Client: The target is a bacterial DUF1499 domain-containing protein: MPRTLKPCPSSPNCVSSLAEEDSQHRVPPLSWTGDLVQAKGRLRQAVLAAGYATFVVEEDTYWRVEFRSRLFRFVDDVEFLFDPQARRIHIRSASRVGHSDLGVNRKRVEKIRLLFP

The starting minibinder is: DLSPEEQLRELKKARDAGVNNLEDVKRELRRARRDGSRGGRAEARELEEEIELTRRMIPQLSREIVALERAMQ

Here is the predicted structure of the unmutated complex.
Amino acid sequence: MPRTLKPCPSSPNCVSSLAEEDSQHRVPPLSWTGDLVQAKGRLRQAVLAAGYATFVVEEDTYWRVEFRSRLFRFVDDVEFLFDPQARRIHIRSASRVGHSDLGVNRKRVEKIRLLFP
Amino acid sequence: DLSPEEQLRELKKARDAGVNNLEDVKRELRRARRDGSRGGRAEARELEEEIELTRRMIPQLSREIVALERAMQ
């Protein structure tokens, strides 16, 4: 079954690159140049450098990563959907519980973007 | 999907964990500040950010807990 990224709920603790007309939840997708396998390697390193991350699903076109808080016991889910035709990587970062994340999910996506040359 | 009762338990656990762990992180910050090296200064800045986020998140979690309790009445 092809993977996809769920829409964000109404709470502000979710961001997604597929939230095209929802500026509250929207982030830009990631993109890459060059070889896809090498780009995945760089992305993996960026994810691991962005925080306490555990890869729980790792398929050809889809990754799901759990980010754990050092100080709280939250688990945030970060999902990646690879679109090789467009050379884009769609991303969703969301908390499992609560309402406000004080911008943590958006900051995480931007940190990954900065670390992903 | 979590029930409202399960969501409430998870929020309370998170708030309590933040409160309980904050003192350990403050101790680590004091150690990183005494180090004085480039690595110690970098660690100190990261710990300061974590402490600031924690201080803001604890009252936010408390408000969300109260709101959820009221919604469950």

Consultant: Every structure and outcome here is predicted by computation rather than measured.

Client: What does the binder mutation Q73→A do?

Consultant: The modelled interaction is essentially unchanged. Neither glutamine nor alanine at this loop position keeps steady contact with the target, and the starting design remains the parent.

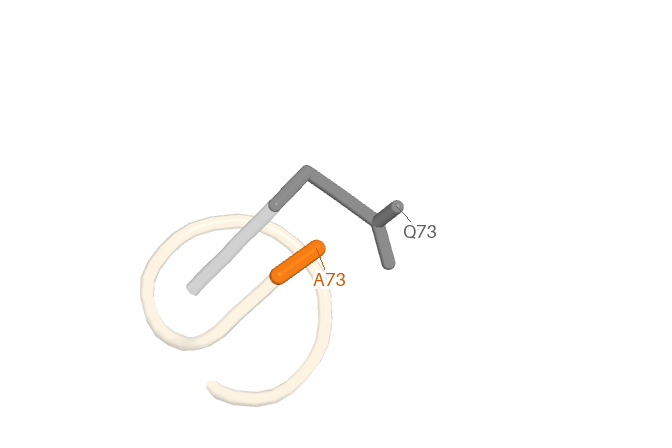
Q73→A, with no target residue near enough to draw; close-ups show old side chains in gray, new ones in orange and target residues in blue. Throughout, dashed lines are the polar contacts of just the one model drawn; the text follows the consensus of the predictions, so the two can differ.

Client: And E50→Q, on helix 2?

Consultant: It is about level by the score and is not kept. Removing the charge trades a salt bridge with the target's R70 for contact with its L71, which may compensate.

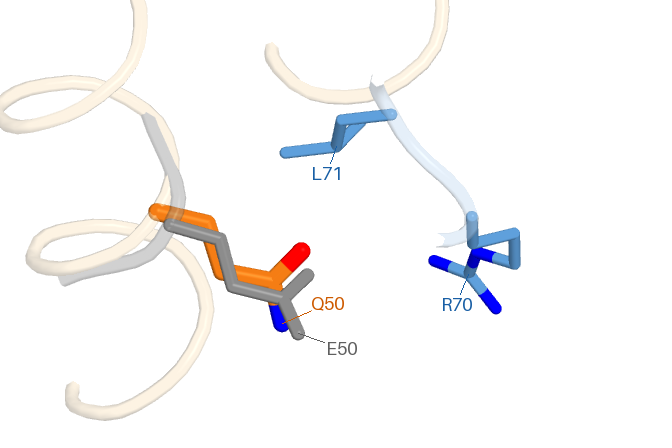
E50→Q with target residues R70 and L71.

Client: What about E64→L, further along that helix?

Consultant: That is a large predicted loss. E64 rests against the target's H99 and hydrogen-bonds to the backbone of H99 and S100. Leucine cannot form those bonds, which may be why the candidate has no reliable placement on the target.

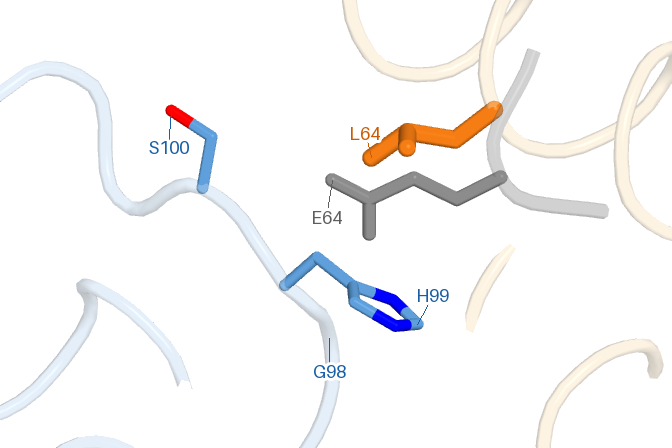
E64→L with target residues G98, H99 and S100.

Client: How does R56→F fare?

Consultant: It is predicted to destabilize the complex severely. R56, on helix 2, only grazes the target's L102, yet with phenylalanine the binding geometry becomes uncertain. So light a contact does not explain the result.

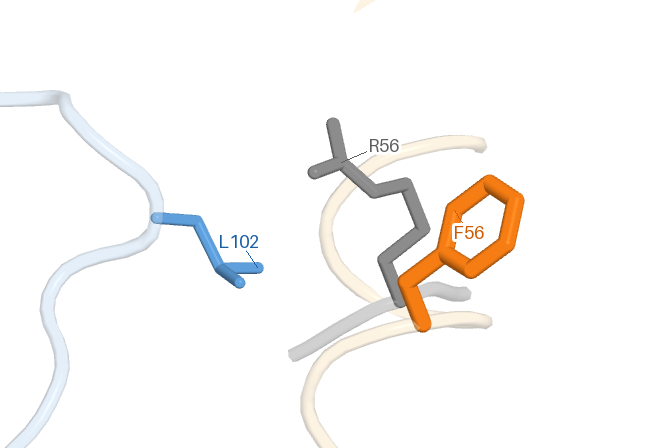
R56→F with target residue L102.

Client: What happens with Q60→V?

Consultant: There is no clear predicted gain or loss, so the parent stays. Glutamine lies against the target's S100 from helix 2, while the shorter valine just brushes S100 and L102.

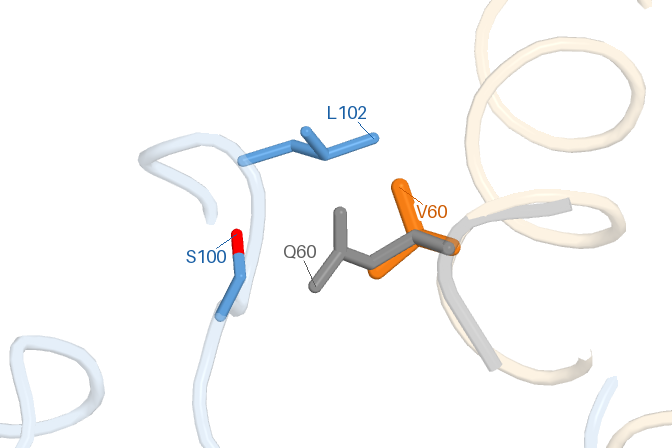
Q60→V with target residues S100 and L102.

Client: And E64→K?

Consultant: The modelled interaction gets much weaker, and no dependable arrangement emerges. Lysine reverses the charge and cannot accept hydrogen bonds as glutamate can, so it probably forfeits the hold on the backbone of the target's H99 and S100.

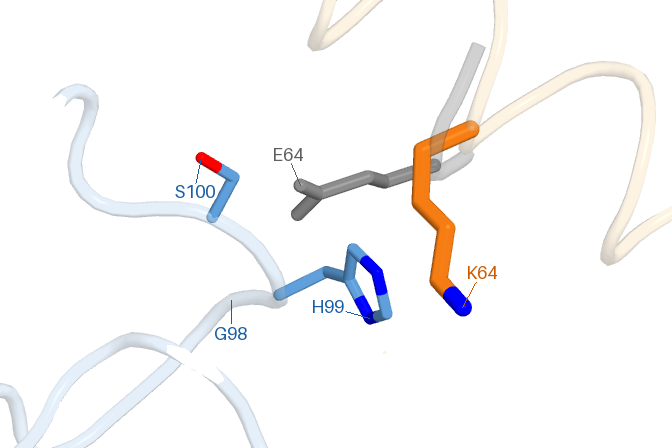
E64→K with target residues G98, H99 and S100.

Client: What does A14→V do on helix 1?

Consultant: It is inferior by the score. Alanine sits against the target's F74. Valine reaches F72 as well, but the binder's L61 loses contact with F74, suggesting that the branched side chain crowds a snug spot.

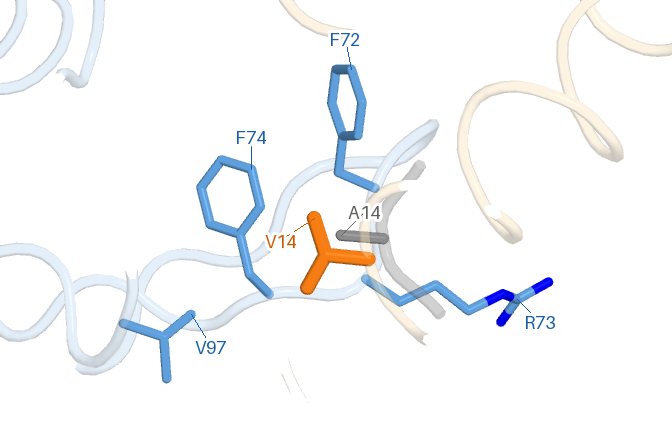
A14→V with target residues F72, R73, F74 and V97.

Client: How about L53→F, on helix 2?

Consultant: This mutation is predicted to stabilize the complex, and the candidate becomes the parent. Phenylalanine keeps leucine's contacts with the target's L102 and V104 and adds F72. The larger ring plausibly covers this hydrophobic patch more fully.

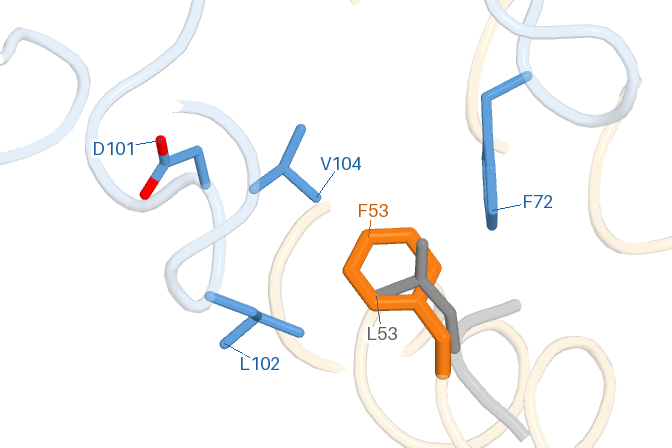
L53→F with target residues F72, D101, L102 and V104.

Client: What does A14→L do in that parent?

Consultant: The modelled interaction gets weaker. A14 here touches the target's F72 and F74, whereas leucine meets R73 and F74. The binder's E50 also exchanges its salt bridge with R70 for contact with L71. As with valine, extra bulk seems to disturb the fit.

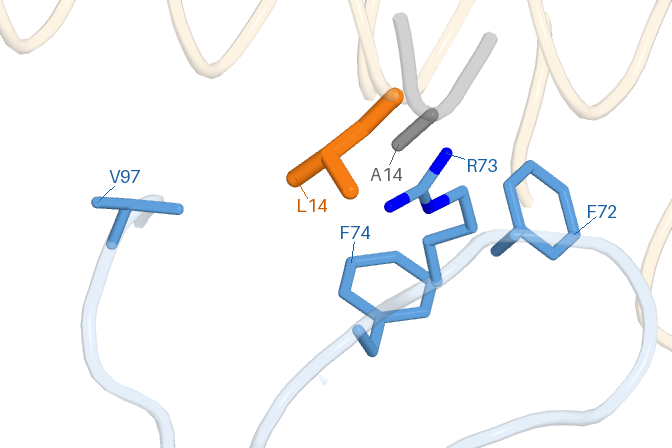
A14→L with target residues F72, R73, F74 and V97.

Client: And E50→M?

Consultant: It is a predicted gain, so the new parent carries F53 and M50. Methionine settles against the target's L71, while the salt bridge with R70 disappears, as does contact between the binder's A17 and the target's R73. Glutamine also reached L71, without benefit in the earlier parent, so a nonpolar partner for that leucine may be what helps.

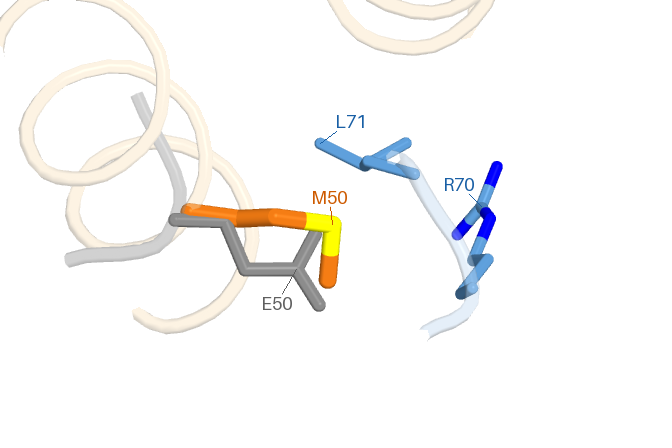
E50→M with target residues R70 and L71.

Client: What about R38→A?

Consultant: By the score it is a tie, and it is not carried forward. This part of helix 2 has no lasting contact with the target with either residue.

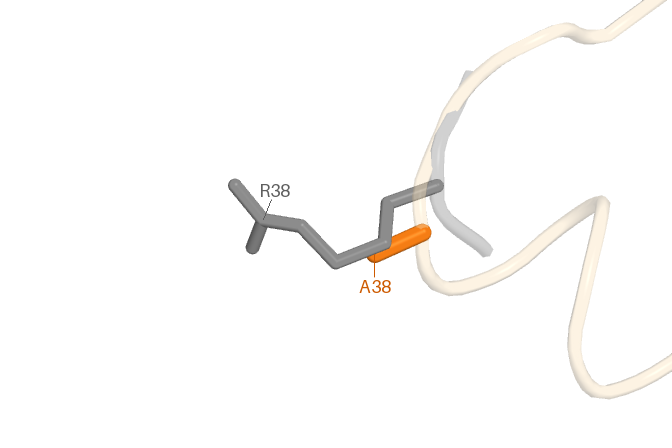
R38→A, with no target residue near enough to draw.

Client: How does G18→V fare, on helix 1?

Consultant: It is predicted to destabilize the complex. Glycine makes a backbone-to-backbone hydrogen bond with the target's L71, which valine replaces with contacts to L71 and F72. Elsewhere, the binder's L11, A14 and N21 gain interactions, while A17, Q60 and L61 lose some. Having no side chain probably lets the backbones approach closely.

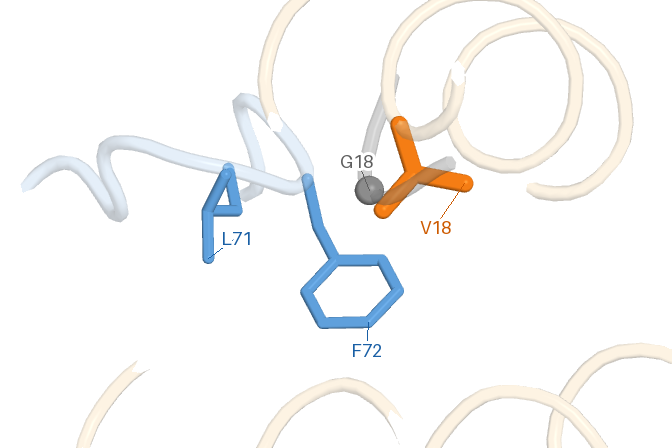
G18→V with target residues L71 and F72.

Client: And Q60→S?

Consultant: The candidate is inferior to the parent by the score. Serine scarcely reaches the target's S100, where glutamine rests, although the binder's A17 regains R73. Valine was tolerated in the earlier parent despite similarly light contact, so serine may simply offer too little nonpolar surface or support the helix poorly.

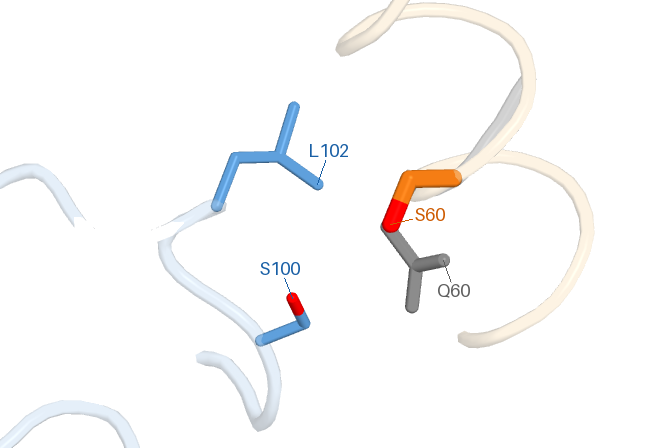
Q60→S with target residues S100 and L102.

Client: What happens with T54→H, on helix 2?

Consultant: The predicted loss is large. Histidine touches the target's L71 and F72, as threonine does, but the binder's G18 loses its hydrogen bond to L71 and V25 loses contact with it. The binder's A17 gains R73, and N21 bonds to the backbone of R70. The bulky ring likely pushes the target's loop out of position.

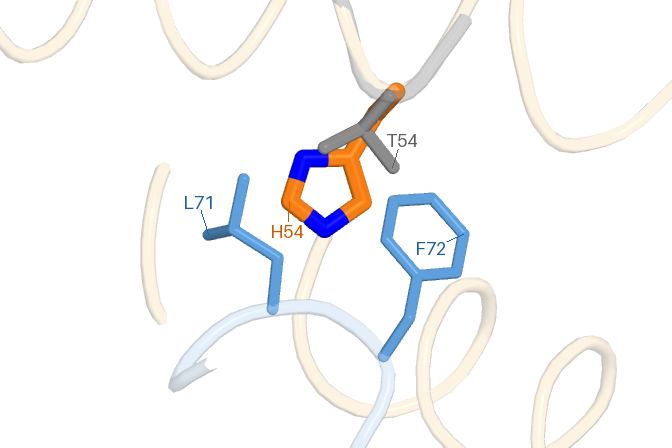
T54→H with target residues L71 and F72.

Client: What about E64→Y?

Consultant: The modelled interaction weakens. Tyrosine keeps glutamate's contacts with the target's G98 and H99 but lacks its hydrogen bonds to the backbone of H99 and S100. The binder's Q60 shifts from S100 to L102, and A17 picks up R73. Together with leucine and lysine, this suggests those bonds matter.

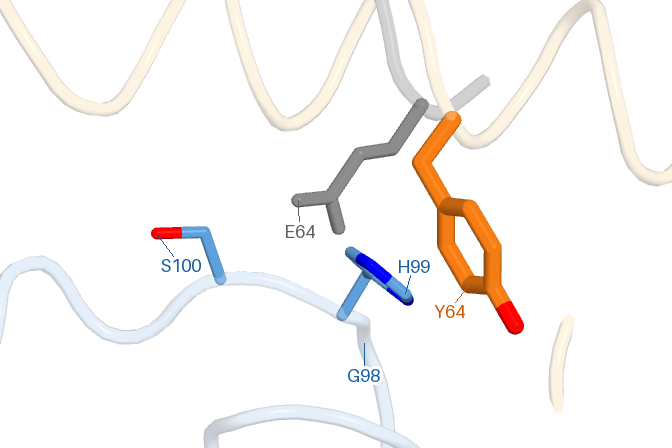
E64→Y with target residues G98, H99 and S100.

Client: And T54→A?

Consultant: This candidate is superior by the score and takes over as the parent, with A54 joining M50 and F53. Alanine retains threonine's contact with the target's F72 and gives up L71. Given the histidine result, a small side chain probably leaves the loop room to settle, and alanine also suits a helix.

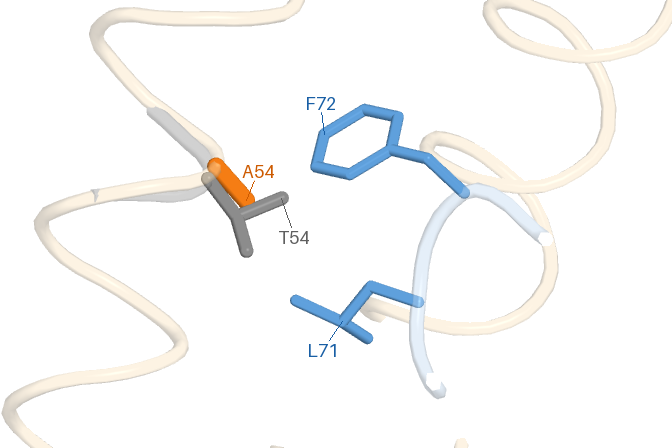
T54→A with target residues L71 and F72.

Client: What does Q7→E do, on helix 1?

Consultant: The modelled interaction holds about steady, so the parent stands. Glutamate hydrogen-bonds to the backbone of the target's G98, where glutamine has no persistent contact, but the new bond brings no clear benefit.

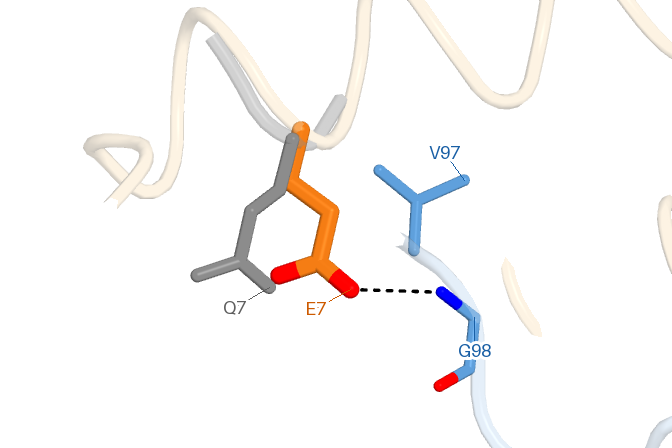
Q7→E with target residues V97 and G98.

Client: Which design comes out best overall?

Consultant: The one carrying E50→M/L53→F/T54→A, which is far superior to the start by the score and has a confidently predicted interface. Its sequence is: DLSPEEQLRELKKARDAGVNNLEDVKRELRRARRDGSRGGRAEARELEEMIEFARRMIPQLSREIVALERAMQ

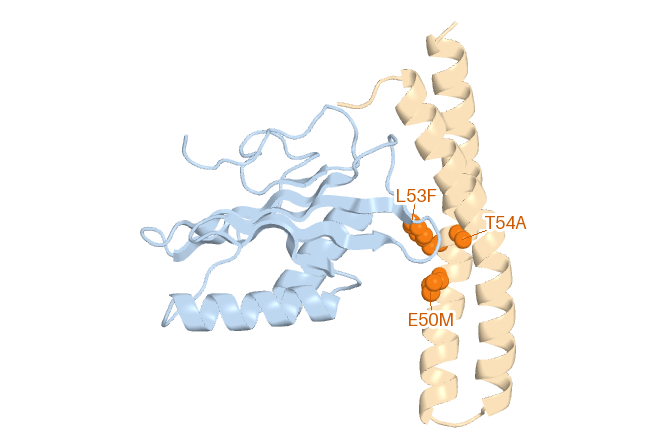
The whole final complex, with the target pale blue, the binder pale orange and side chains that differ from the start as orange spheres.

Client: What does this target want from a binder?

Consultant: The predictions favor hydrophobic cover for the target's L71, F72, F74, L102 and V104. On binder helix 2, that means a flexible nonpolar methionine at 50 beside L71 and an aromatic ring at 53 against F72, L102 and V104. M57, I58 and L61 also gather around F72, though they are untested by mutation.

Where the fit looks tight, the predictions favor small binder residues: alanine at 14 against F74, alanine at 54 against F72, and glycine at 18 for the backbone bond to L71.

Among polar binder residues, the strongest case is for E64, bonded to the backbone of H99 and S100, with Q60 alongside. N21 bonds to the backbone of R70 and L71, and E28 forms a salt bridge with R70, but neither is tested. Avoid added bulk at 14, 18 and 54, serine at 60, phenylalanine at 56, and replacing the glutamate at 64.